# Substitutions in a minibinder against a DUF4426 domain-containing protein

The target is a DUF4426 domain-containing protein from a Xanthomonadaceae bacterium.

Target sequence: MKTPALLLLVLLTACSGAEPPRAAVLSQPVDSQADFGDLRVHYNALPTLSLSEAVARQYGVDRDAGSAMLVVAVRRVAGGDELAAQAEVSAKVQDLQGAVQRVDFATVKTGDYSDHIGAFDISPRDTYRFEITVKSAGRTEVVKFQRDF

Starting binder: GKRSELLEFLYNALKKKGGFALFLIFLLFADVKDPKELEAEYNEIKSLFKKLGKDKDLSPKRRKHYEAQFKKFEKVYEEQMKEAEKAAAANQ

Co-folded model of the target and the binder:
């Protein structure tokens, strides 16, 4: 019996061992949100083999054991709502040996909203440090995070 | 039970996180290979987007955005369904 895809998300929350607020739990490891005043940046990185072929095609990435996808979504927060924001996004990805990659982002539009998606090389069981630079409305903000693959 | 709690959580995340919540839905489809299960999941998510399109707490711009997101989701579903049906036929 296969676990439905929706149950995978709930299982991640159940493994936390505590009963935190549900919104905060779904942001784990998905504490993948950074706020800079009214600018909100959502981000995540995942192996391309985690995507179905249809999803990989939709995002213009090749499924490969040696690659991961970085997703960045920039929003403007107004009145408790997340609205579209225009942004230029760039990123550097560095392994623990100091090797650096730049991520070439493509913009994927859905209505007025844009997501920024790009691939980079990974090795299994390695750690990567990310520096995402977001330029929007005359401001420049930097998000830093780390991910193991 | 747990499934209705998950659907309520997903609805609230979609309301709050804009297009990023749709990314999480795409991940949920990644391992579904059974055509009947895939169709059931699609119908549940379609129902969520229909509710979002009528939610008075959302601005008209946000409701229009979810209509566009649903159209992208529908294209992914159609491709995954074709792949799932092809795999099922090959195993018969």
């Amino acid at each position: 019996m296969k676990t439905p895809a929706l149950l995978l998300l709930v299982l991640l929350t159940a493994c936390s061992g505590a009963e935190p607020p549900r919104a905060a739990v779904l942001s784990q490891p998905v504490d993948s949100q950074a706020d800079f005043g009214d600018l909100r940046v959502h981000y995540n990185a995942l192996p391309t083999l985690s995507l179905s072929e249809a999803v990989a095609r939709q995002y213009g990435v090749d499924r490969d054991a040696g690659s991961a996808m970085l997703v960045v979504a920039v929003r403007r927060v107004a009145g408790g709502d997340e609205l579209a924001a225009q942004a230029e996004v760039s990123a550097k990805v560095q392994d623990l040996q100091g090797a650096v990659q730049r991520v070439d982002f493509a913009t994927v539009k859905t209505g007025d909203y844009s997501d920024h998606i790009g691939a980079f090389d990974i090795s299994p069981r390695d750690t990567y440090r990310f520096e995402i630079t977001v330029k929007s409305a005359g401001r420049t903000e930097v998000v830093k995070f780390q991910r193991d693959f | 039970g747990k499934r209705s709690e998950l659907l309520e959580f997903l609805y609230n995340a979609l309301k709050k996180k804009g297009g990023f919540a749709l990314f999480l839905i795409f991940l949920l489809f990644a391992d579904v290979k059974d055509p009947k299960e895939l169709e059931a999941e699609y119908n549940e998510i379609k129902s969520l987007f229909k509710k979002l399109g009528k939610d008075k707490d959302l601005s008209p711009k946000r409701r229009k955005h979810y209509e566009a997101q649903f159209k992208k989701f529908e294209k992914v579903y159609e491709e995954q369904m074709k792949e799932a049906e092809k795999a099922a036929a090959a195993n018969q």

All structures and binding effects described here are computed; none are measured.

## Design 1: E41D

Taken on its own, E41D appears binding-neutral in the prediction. Binder Glu41, in helix 3, rests against target Leu6, and the shorter aspartate keeps no lasting contact. That touch seems dispensable. The starting binder remains the working design.

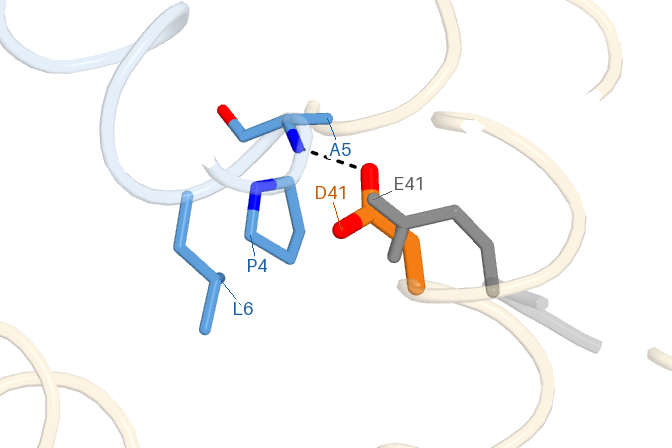
E41D near target Pro4, Ala5 and Leu6, with the old side chain gray, the new one orange and target residues blue. The close-ups each come from a single predicted structure, whose polar contacts are dashed; some don't hold up in repeat predictions, and the text doesn't count them.

## Design 2: R62Y+H65W+A68G

With R62Y+H65W+A68G, the binder is predicted to grip the target far worse. In binder helix 4, Arg62 forms a salt bridge with target Asp81, His65 meets target Thr110 and Tyr113, and Ala68 also lies against that threonine. The variant has no reliable pose. Lost charge, added bulk and a helix-loosening glycine could each contribute, and none is kept.

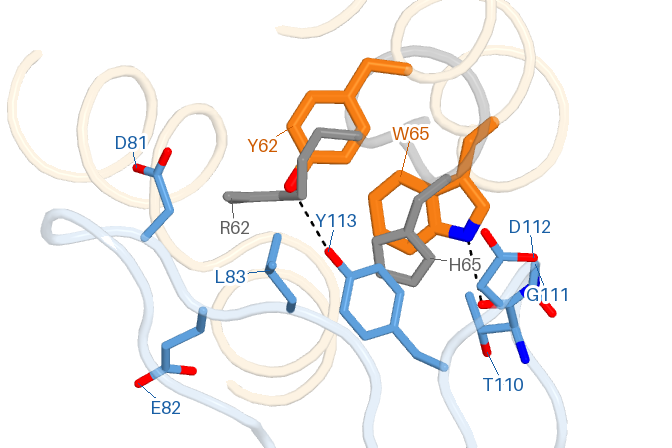
H65W and R62Y with target Asp81, Thr110 and Tyr113.

## Design 3: F26I+F29H+E41Y+R62Y

Relative to the working design, F26I+F29H+E41Y+R62Y makes the predicted interaction weaker. Binder Phe26, in helix 2, covers target Val55 and Tyr59, while binder Phe29 has no regular partner. Giving up the ring at 26 or the salt bridge at 62 may be costly, but the uncertain pose leaves the cause open. The set is dropped.

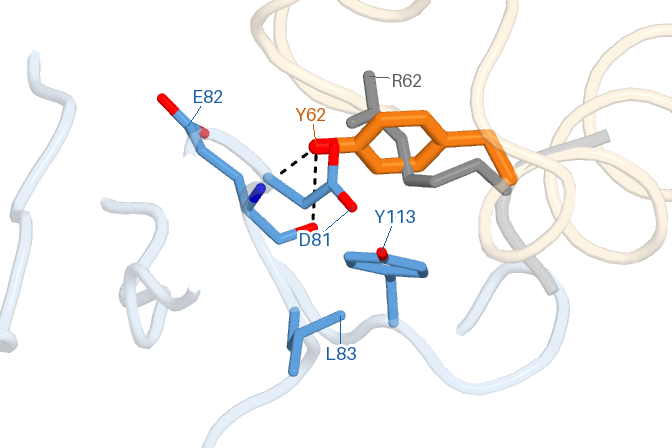
R62Y with target Asp81, Glu82, Leu83 and Tyr113.

## Design 4: F20W+D31Y+K61E+V76L

The short version for F20W+D31Y+K61E+V76L: likely worse binding, by prediction. Binder Phe20 lies on the target strand at His42, Tyr43 and Asn44, and binder Val76 meets the target helix at Val55 and Gln58. Both grow larger, while binder positions 31 and 61 have no stable contacts to lose. The variant cannot be placed reliably, so no single substitution takes the blame. The working design stands.

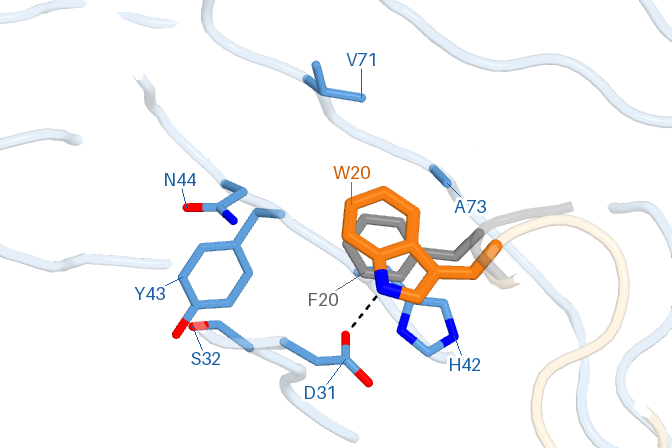
F20W with target His42, Tyr43, Asn44, Val71 and Ala73.

## Design 5: K16R+L24Q+A30S

For the K16R+L24Q+A30S variant, predicted binding improves greatly. At the end of binder helix 1, Lys16 only grazes target Glu82; Arg16 hydrogen-bonds to the backbone of target Gly80 and pairs backbone to backbone with Glu82. In helix 2, Ser30 keeps alanine's contact with target Leu51 and adds a hydrogen bond to the backbone of target Ser52. A small hydroxyl plausibly suits this loop's exposed backbone.

Binder position 24 has no steady partner before or after. The pose shifts, easing binder Glu83 away from the like-charged target Glu53, although binder Phe20 leaves target Asn44. The three substitutions share the credit and enter the working design.

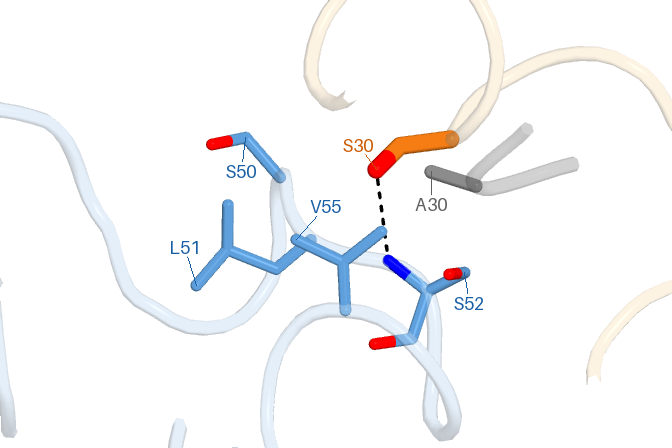
A30S with target Ser50, Leu51, Ser52 and Val55.

## Design 6: H65D

H65D yields a binder expected to grip more firmly than the working design. Binder Asp65 still lies against target Tyr113, but loses histidine's hydrogen bond to the backbone of target Thr110 and sits near the like-charged target Asp112. Those local changes do not explain the gain. Binder Arg62 acquires a hydrogen bond to target Tyr113, so the benefit may be indirect. H65D is carried forward.

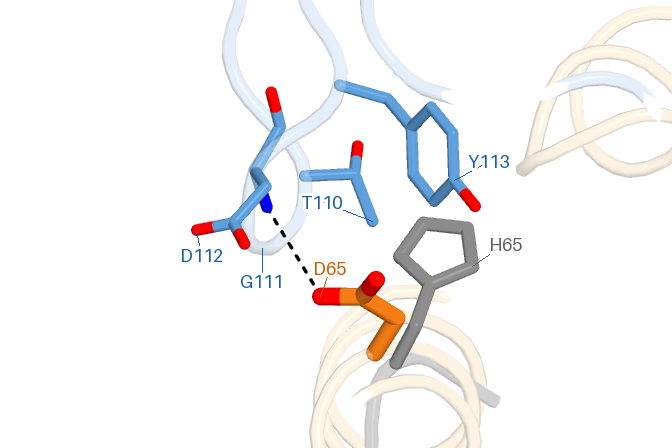
H65D with target Thr110, Gly111, Asp112 and Tyr113.

## Design 7: R16K+S30A+D65H+A84I

Taken together, R16K+S30A+D65H+A84I appears to strongly disfavor binding in the model. Binder position 16 loses its backbone pairing with target Glu82 and the salt bridge it now makes with target Asp81. Binder Ala30 cannot hydrogen-bond to target Ser52 as serine does, His65 returns to target Thr110, and Ile84 finds no partner. Binder Arg62 regains its bridge to target Asp81 in the shifted pose, apparently without compensating. The reversions probably undo the earlier gains, and the set is discarded.

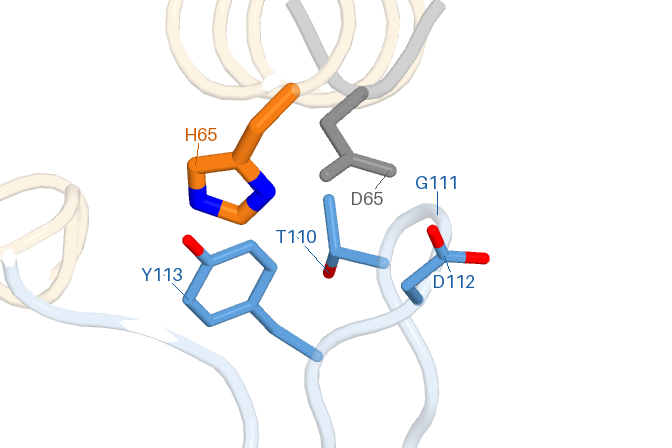
D65H with target Thr110, Gly111, Asp112 and Tyr113.

## Design 8: D31Q

With D31Q, the binder is predicted to grip about as well as before. Binder Asp31, in helix 2, has no persistent contact, whereas the longer glutamine reaches the backbone of target Ser50. The new hydrogen bond may merely replace one with water. The working design keeps Asp31.

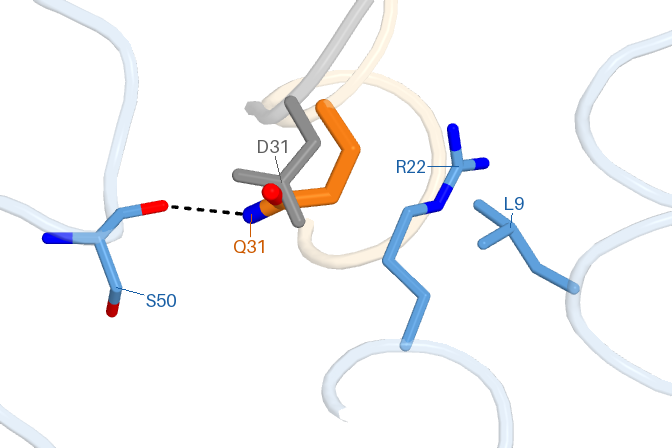
D31Q with target Leu9, Arg22 and Ser50.

## Design 9: F20L+F26I+L28V+Q80R

Relative to the working design, F20L+F26I+L28V+Q80R makes the modelled interaction much weaker. Binder Phe20 sits on target His42 and Ala73, and binder Phe26 on target Val55, Gln58 and Tyr59. Binder Gln80 hydrogen-bonds to target Ser52, while binder Leu28 is by now unengaged. No dependable pose emerges. Smaller aliphatic side chains may cover these surfaces less well than rings, though neither replacement is isolated. Nothing is retained.

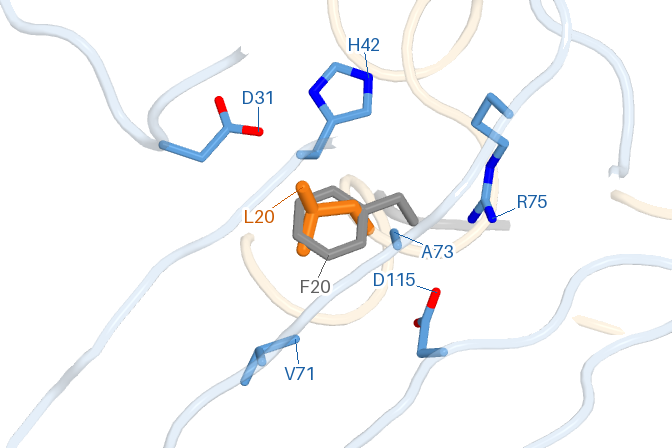
F20L with target His42, Val71, Ala73 and Arg75.

## Design 10: F20L+I25L+E79R

The short version for F20L+I25L+E79R: much worse predicted binding. The binder adopts a different pose, in which its Leu20 has lost phenylalanine's contacts with target His42 and Ala73. Reversing the charge of binder Glu79 removes its salt bridge to target Arg57. Binder position 25 is unengaged either way, so the other two substitutions are the likelier causes. The working design is unchanged.

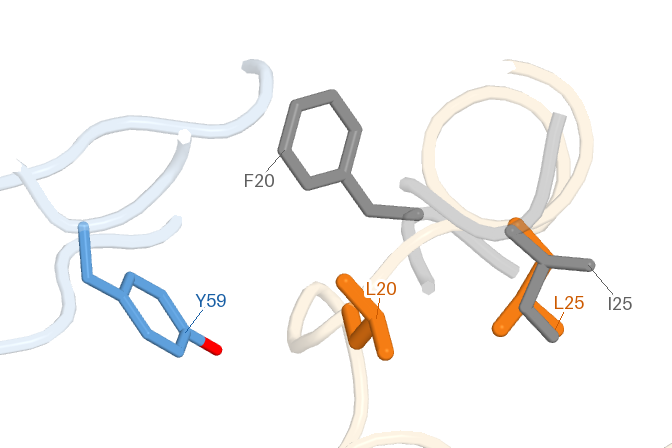
F20L and I25L with target Tyr59, the old binder laid onto the new pose.

## Design 11: L28N

For the L28N variant, predicted binding stays about the same. Unlike the leucine, binder Asn28 touches target Ala5 and Leu8 and hydrogen-bonds to the Ala5 backbone. The shifted pose also brings binder Leu6 onto target Leu7 and Val10, and binder Lys17 near the like-charged target Arg40. Extra contact with the target's N-terminal segment seems to offer little, and L28N is left out.

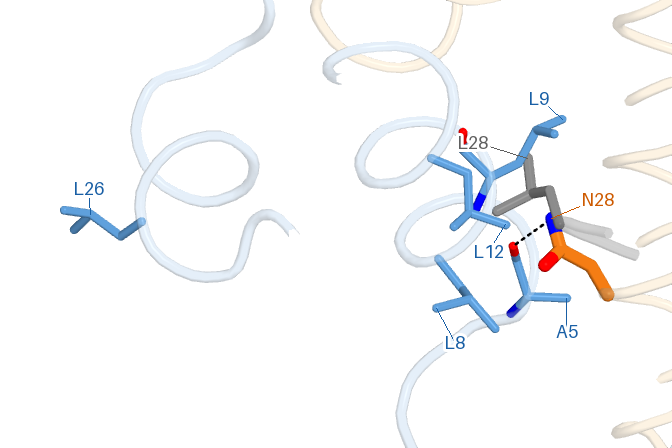
L28N with target Ala5, Leu8, Leu9 and Leu12.

## Design 12: Q24L+S30A+K61A

Q24L+S30A+K61A yields a binder expected to grip less firmly than the working design. Binder Ala30 still meets target Leu51 but loses the hydrogen bond to target Ser52. Binder Ala61 gives up the salt bridge that lysine now forms with target Asp112, and position 24 loses only a glancing contact with target Val30. As the pose shifts, binder Arg62 also releases target Tyr113. These polar losses plausibly add up, and the set is not adopted.

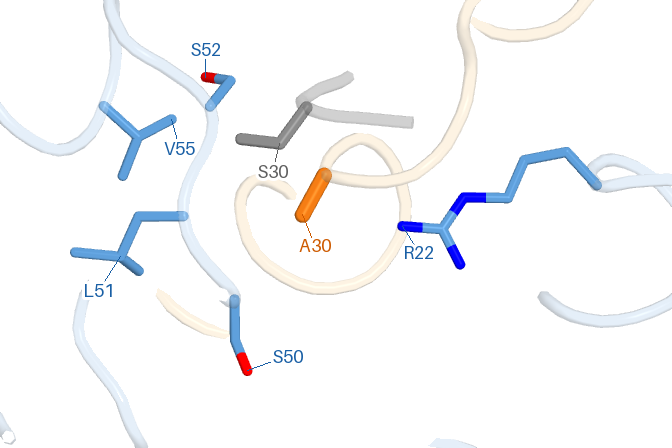
S30A with target Ser50, Leu51, Ser52 and Val55.

## Design 13: G18S+G19D+V76Q

As a group, G18S+G19D+V76Q appears to heavily disfavor binding in the prediction. Binder Gly18 and Gly19 lie in the loop before helix 2, where the Gly18 backbone hydrogen-bonds to target Arg75. Glycine allows turns and close approaches that side chains can obstruct. Binder Val76, now against target Ala54 and Gln58, also becomes polar. Either change could matter, but the pose is too uncertain to tell. All are dropped.

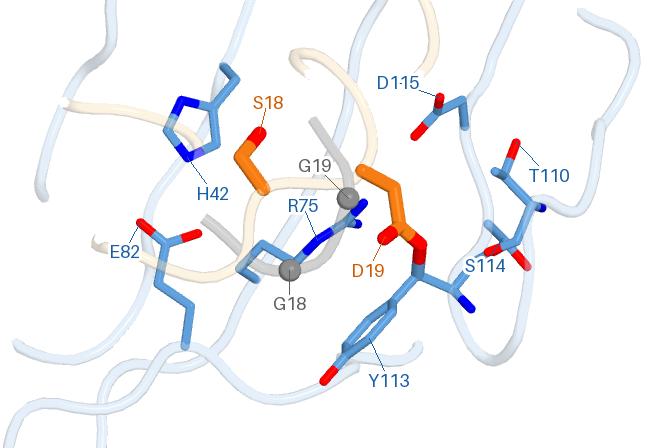
G19D and G18S with target His42, Arg75, Glu82 and Tyr113.

## Design 14: F20W+D31Q+L58V+D65N

With F20W+D31Q+L58V+D65N, the binder is predicted to grip the target better. Binder Trp20 keeps target His42 and Ala73 and extends to Tyr43 and Val71, suggesting room for a broader ring. F20W also appears in the weaker design 4, so its companions or the surrounding sequence evidently matter. Binder Asn65 replaces charge repulsion with hydrogen bonds to the side chain and backbone of target Asp112, while staying against target Tyr113.

Binder Gln31 again reaches target Ser50, a neutral change when made alone, and loop residue Val58 makes no steady contact. In the shifted pose, binder Lys17 bridges to target Glu82 despite nearing Arg40, and binder Arg62 trades target Tyr113 for Asp81. Trp20 and Asn65 are plausible contributors, though neither is isolated. All four join the working design.

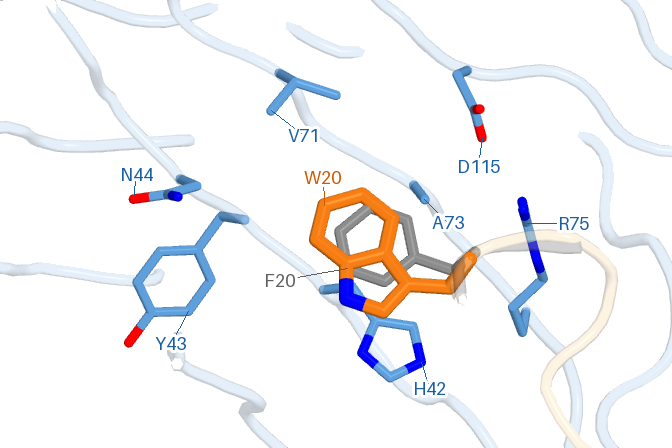
F20W with target His42, Tyr43, Val71 and Ala73.

## Design 15: K17N+V76L+Q80K

Relative to the working design, K17N+V76L+Q80K makes the computed interaction weaker. Binder Asn17 escapes repulsion from target Arg40 but forfeits the salt bridge to target Glu82. In binder helix 4, Leu76 meets target Ala54 and Val55 instead of Gln58, and Lys80 loses glutamine's hydrogen bond to target Ser52. Binder Glu83 also parts from target Arg57. A new bridge from binder Lys61 to target Asp112 seems insufficient compensation, and the set is not kept.

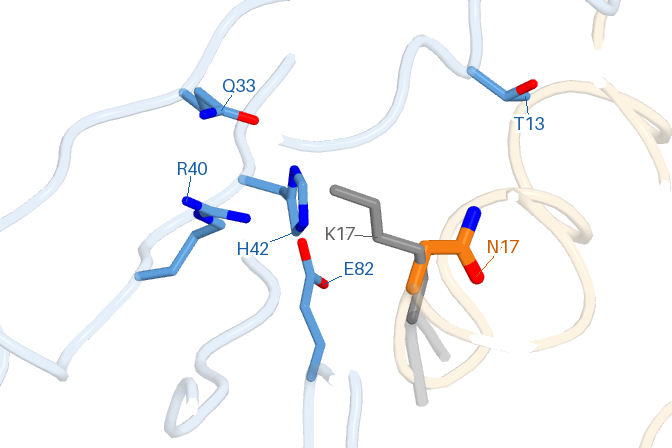
K17N with target Gln33, Arg40, His42 and Glu82.

## Design 16: F23S+L28K+N65H

The short version for F23S+L28K+N65H: binding is predicted to be far worse. Binder Phe23 fills a largely hydrophobic patch formed by target Asn44, Tyr59, Met69 and Val71, which serine hardly reaches. Binder His65 keeps target Tyr113 but loses the hydrogen bonds to Asp112, and binder Lys28 picks up target Val25. The pose shifts, detaching binder Lys17 and Gly18 from target Glu82 and Arg75. Emptying the patch is a likely cost, though not separable from the rest. The working design stands.

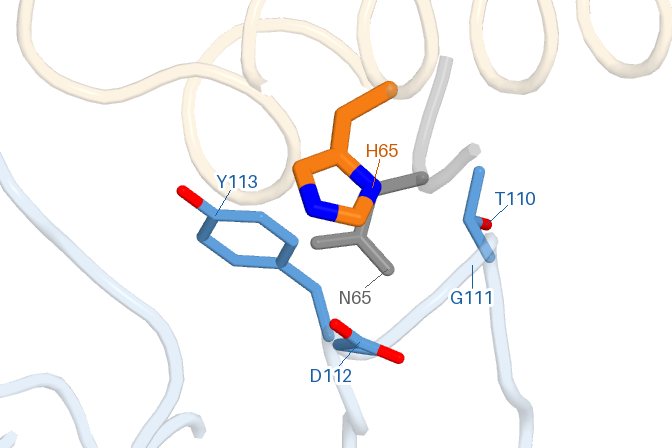
N65H with target Thr110, Gly111, Asp112 and Tyr113.

## Design 17: E5V+K17H+S30H+N65S

For the E5V+K17H+S30H+N65S variant, predicted binding deteriorates sharply. Binder Glu5 has no stable partner, but binder Lys17, Ser30 and Asn65 hold target Glu82, Ser52 and Asp112, respectively. Histidine is mostly uncharged and may be too bulky at 30, while serine may be too short at 65. Without a trustworthy pose these remain guesses. The set is discarded.

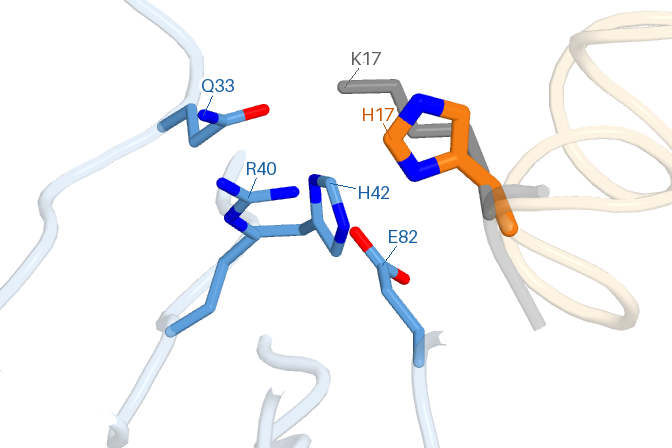
K17H with target Gln33, Arg40, His42 and Glu82.

## Design 18: E5K

E5K yields a binder expected to grip about as firmly as the working design. The pose shifts, but neither glutamate nor lysine at this helix 1 position holds a target contact, which probably explains the tolerance to charge reversal. E5K is not adopted.

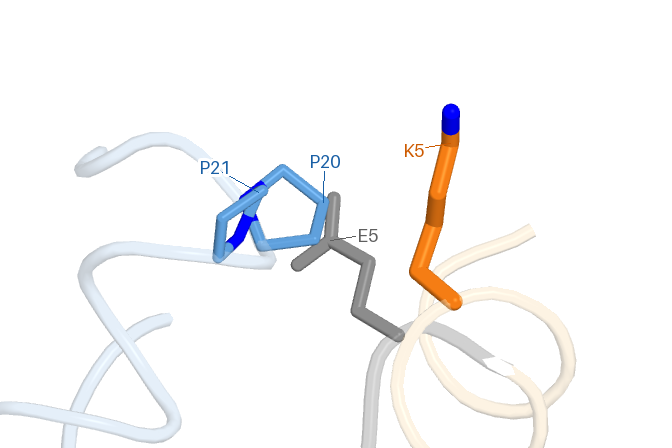
E5K with target Pro20 and Pro21.

## What the predictions favor

Design 14 is the best overall, with a confidently modelled interface and much stronger predicted binding than the start. It carries K16R+F20W+L24Q+A30S+D31Q+L58V+H65N.

Final binder: GKRSELLEFLYNALKRKGGWALFQIFLLFSQVKDPKELEAEYNEIKSLFKKLGKDKDVSPKRRKNYEAQFKKFEKVYEEQMKEAEKAAAANQ

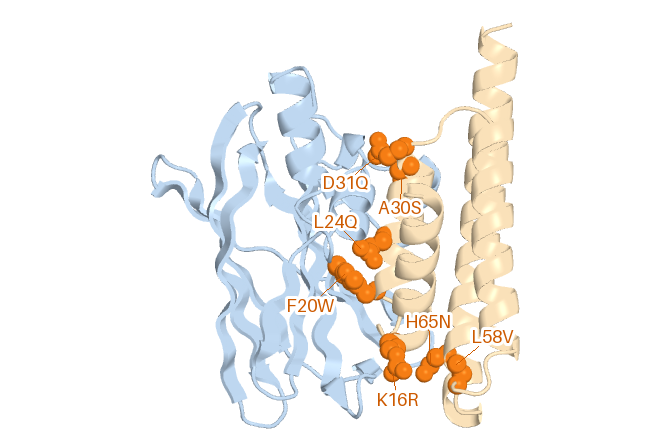
The whole final complex, with the target pale blue, the binder pale orange and side chains that differ from the start as orange spheres.

The predictions favor an aromatic face on binder helix 2: Trp20 over target His42, Tyr43, Val71 and Ala73, Phe23 against target Tyr59, Met69 and Val71, and Phe26 on target Val55 and Tyr59. Beside them, binder Leu27 covers target Leu46.

Polar contacts surround this face. A small hydroxyl at binder position 30 suits the target's Ser52 backbone, and a neutral amide at 65 suits target Asp112. Binder Arg16, Lys17 and Arg62 complement target Asp81 and Glu82, while binder Gly18 offers its backbone to target Arg75. Along binder helix 4, Lys72 holds target Thr110, Val76 meets target Gln58, Gln80 bonds to target Ser52, and Glu79 and Glu83 pair with target Arg57.

Most of these preferences are inferred from grouped substitutions. The predictions argue against shrinking the aromatic residues, adding side chains to the glycine loop, removing complementary charges, or placing histidine at binder position 65. They show little reward for extra contacts with the target's N-terminal segment.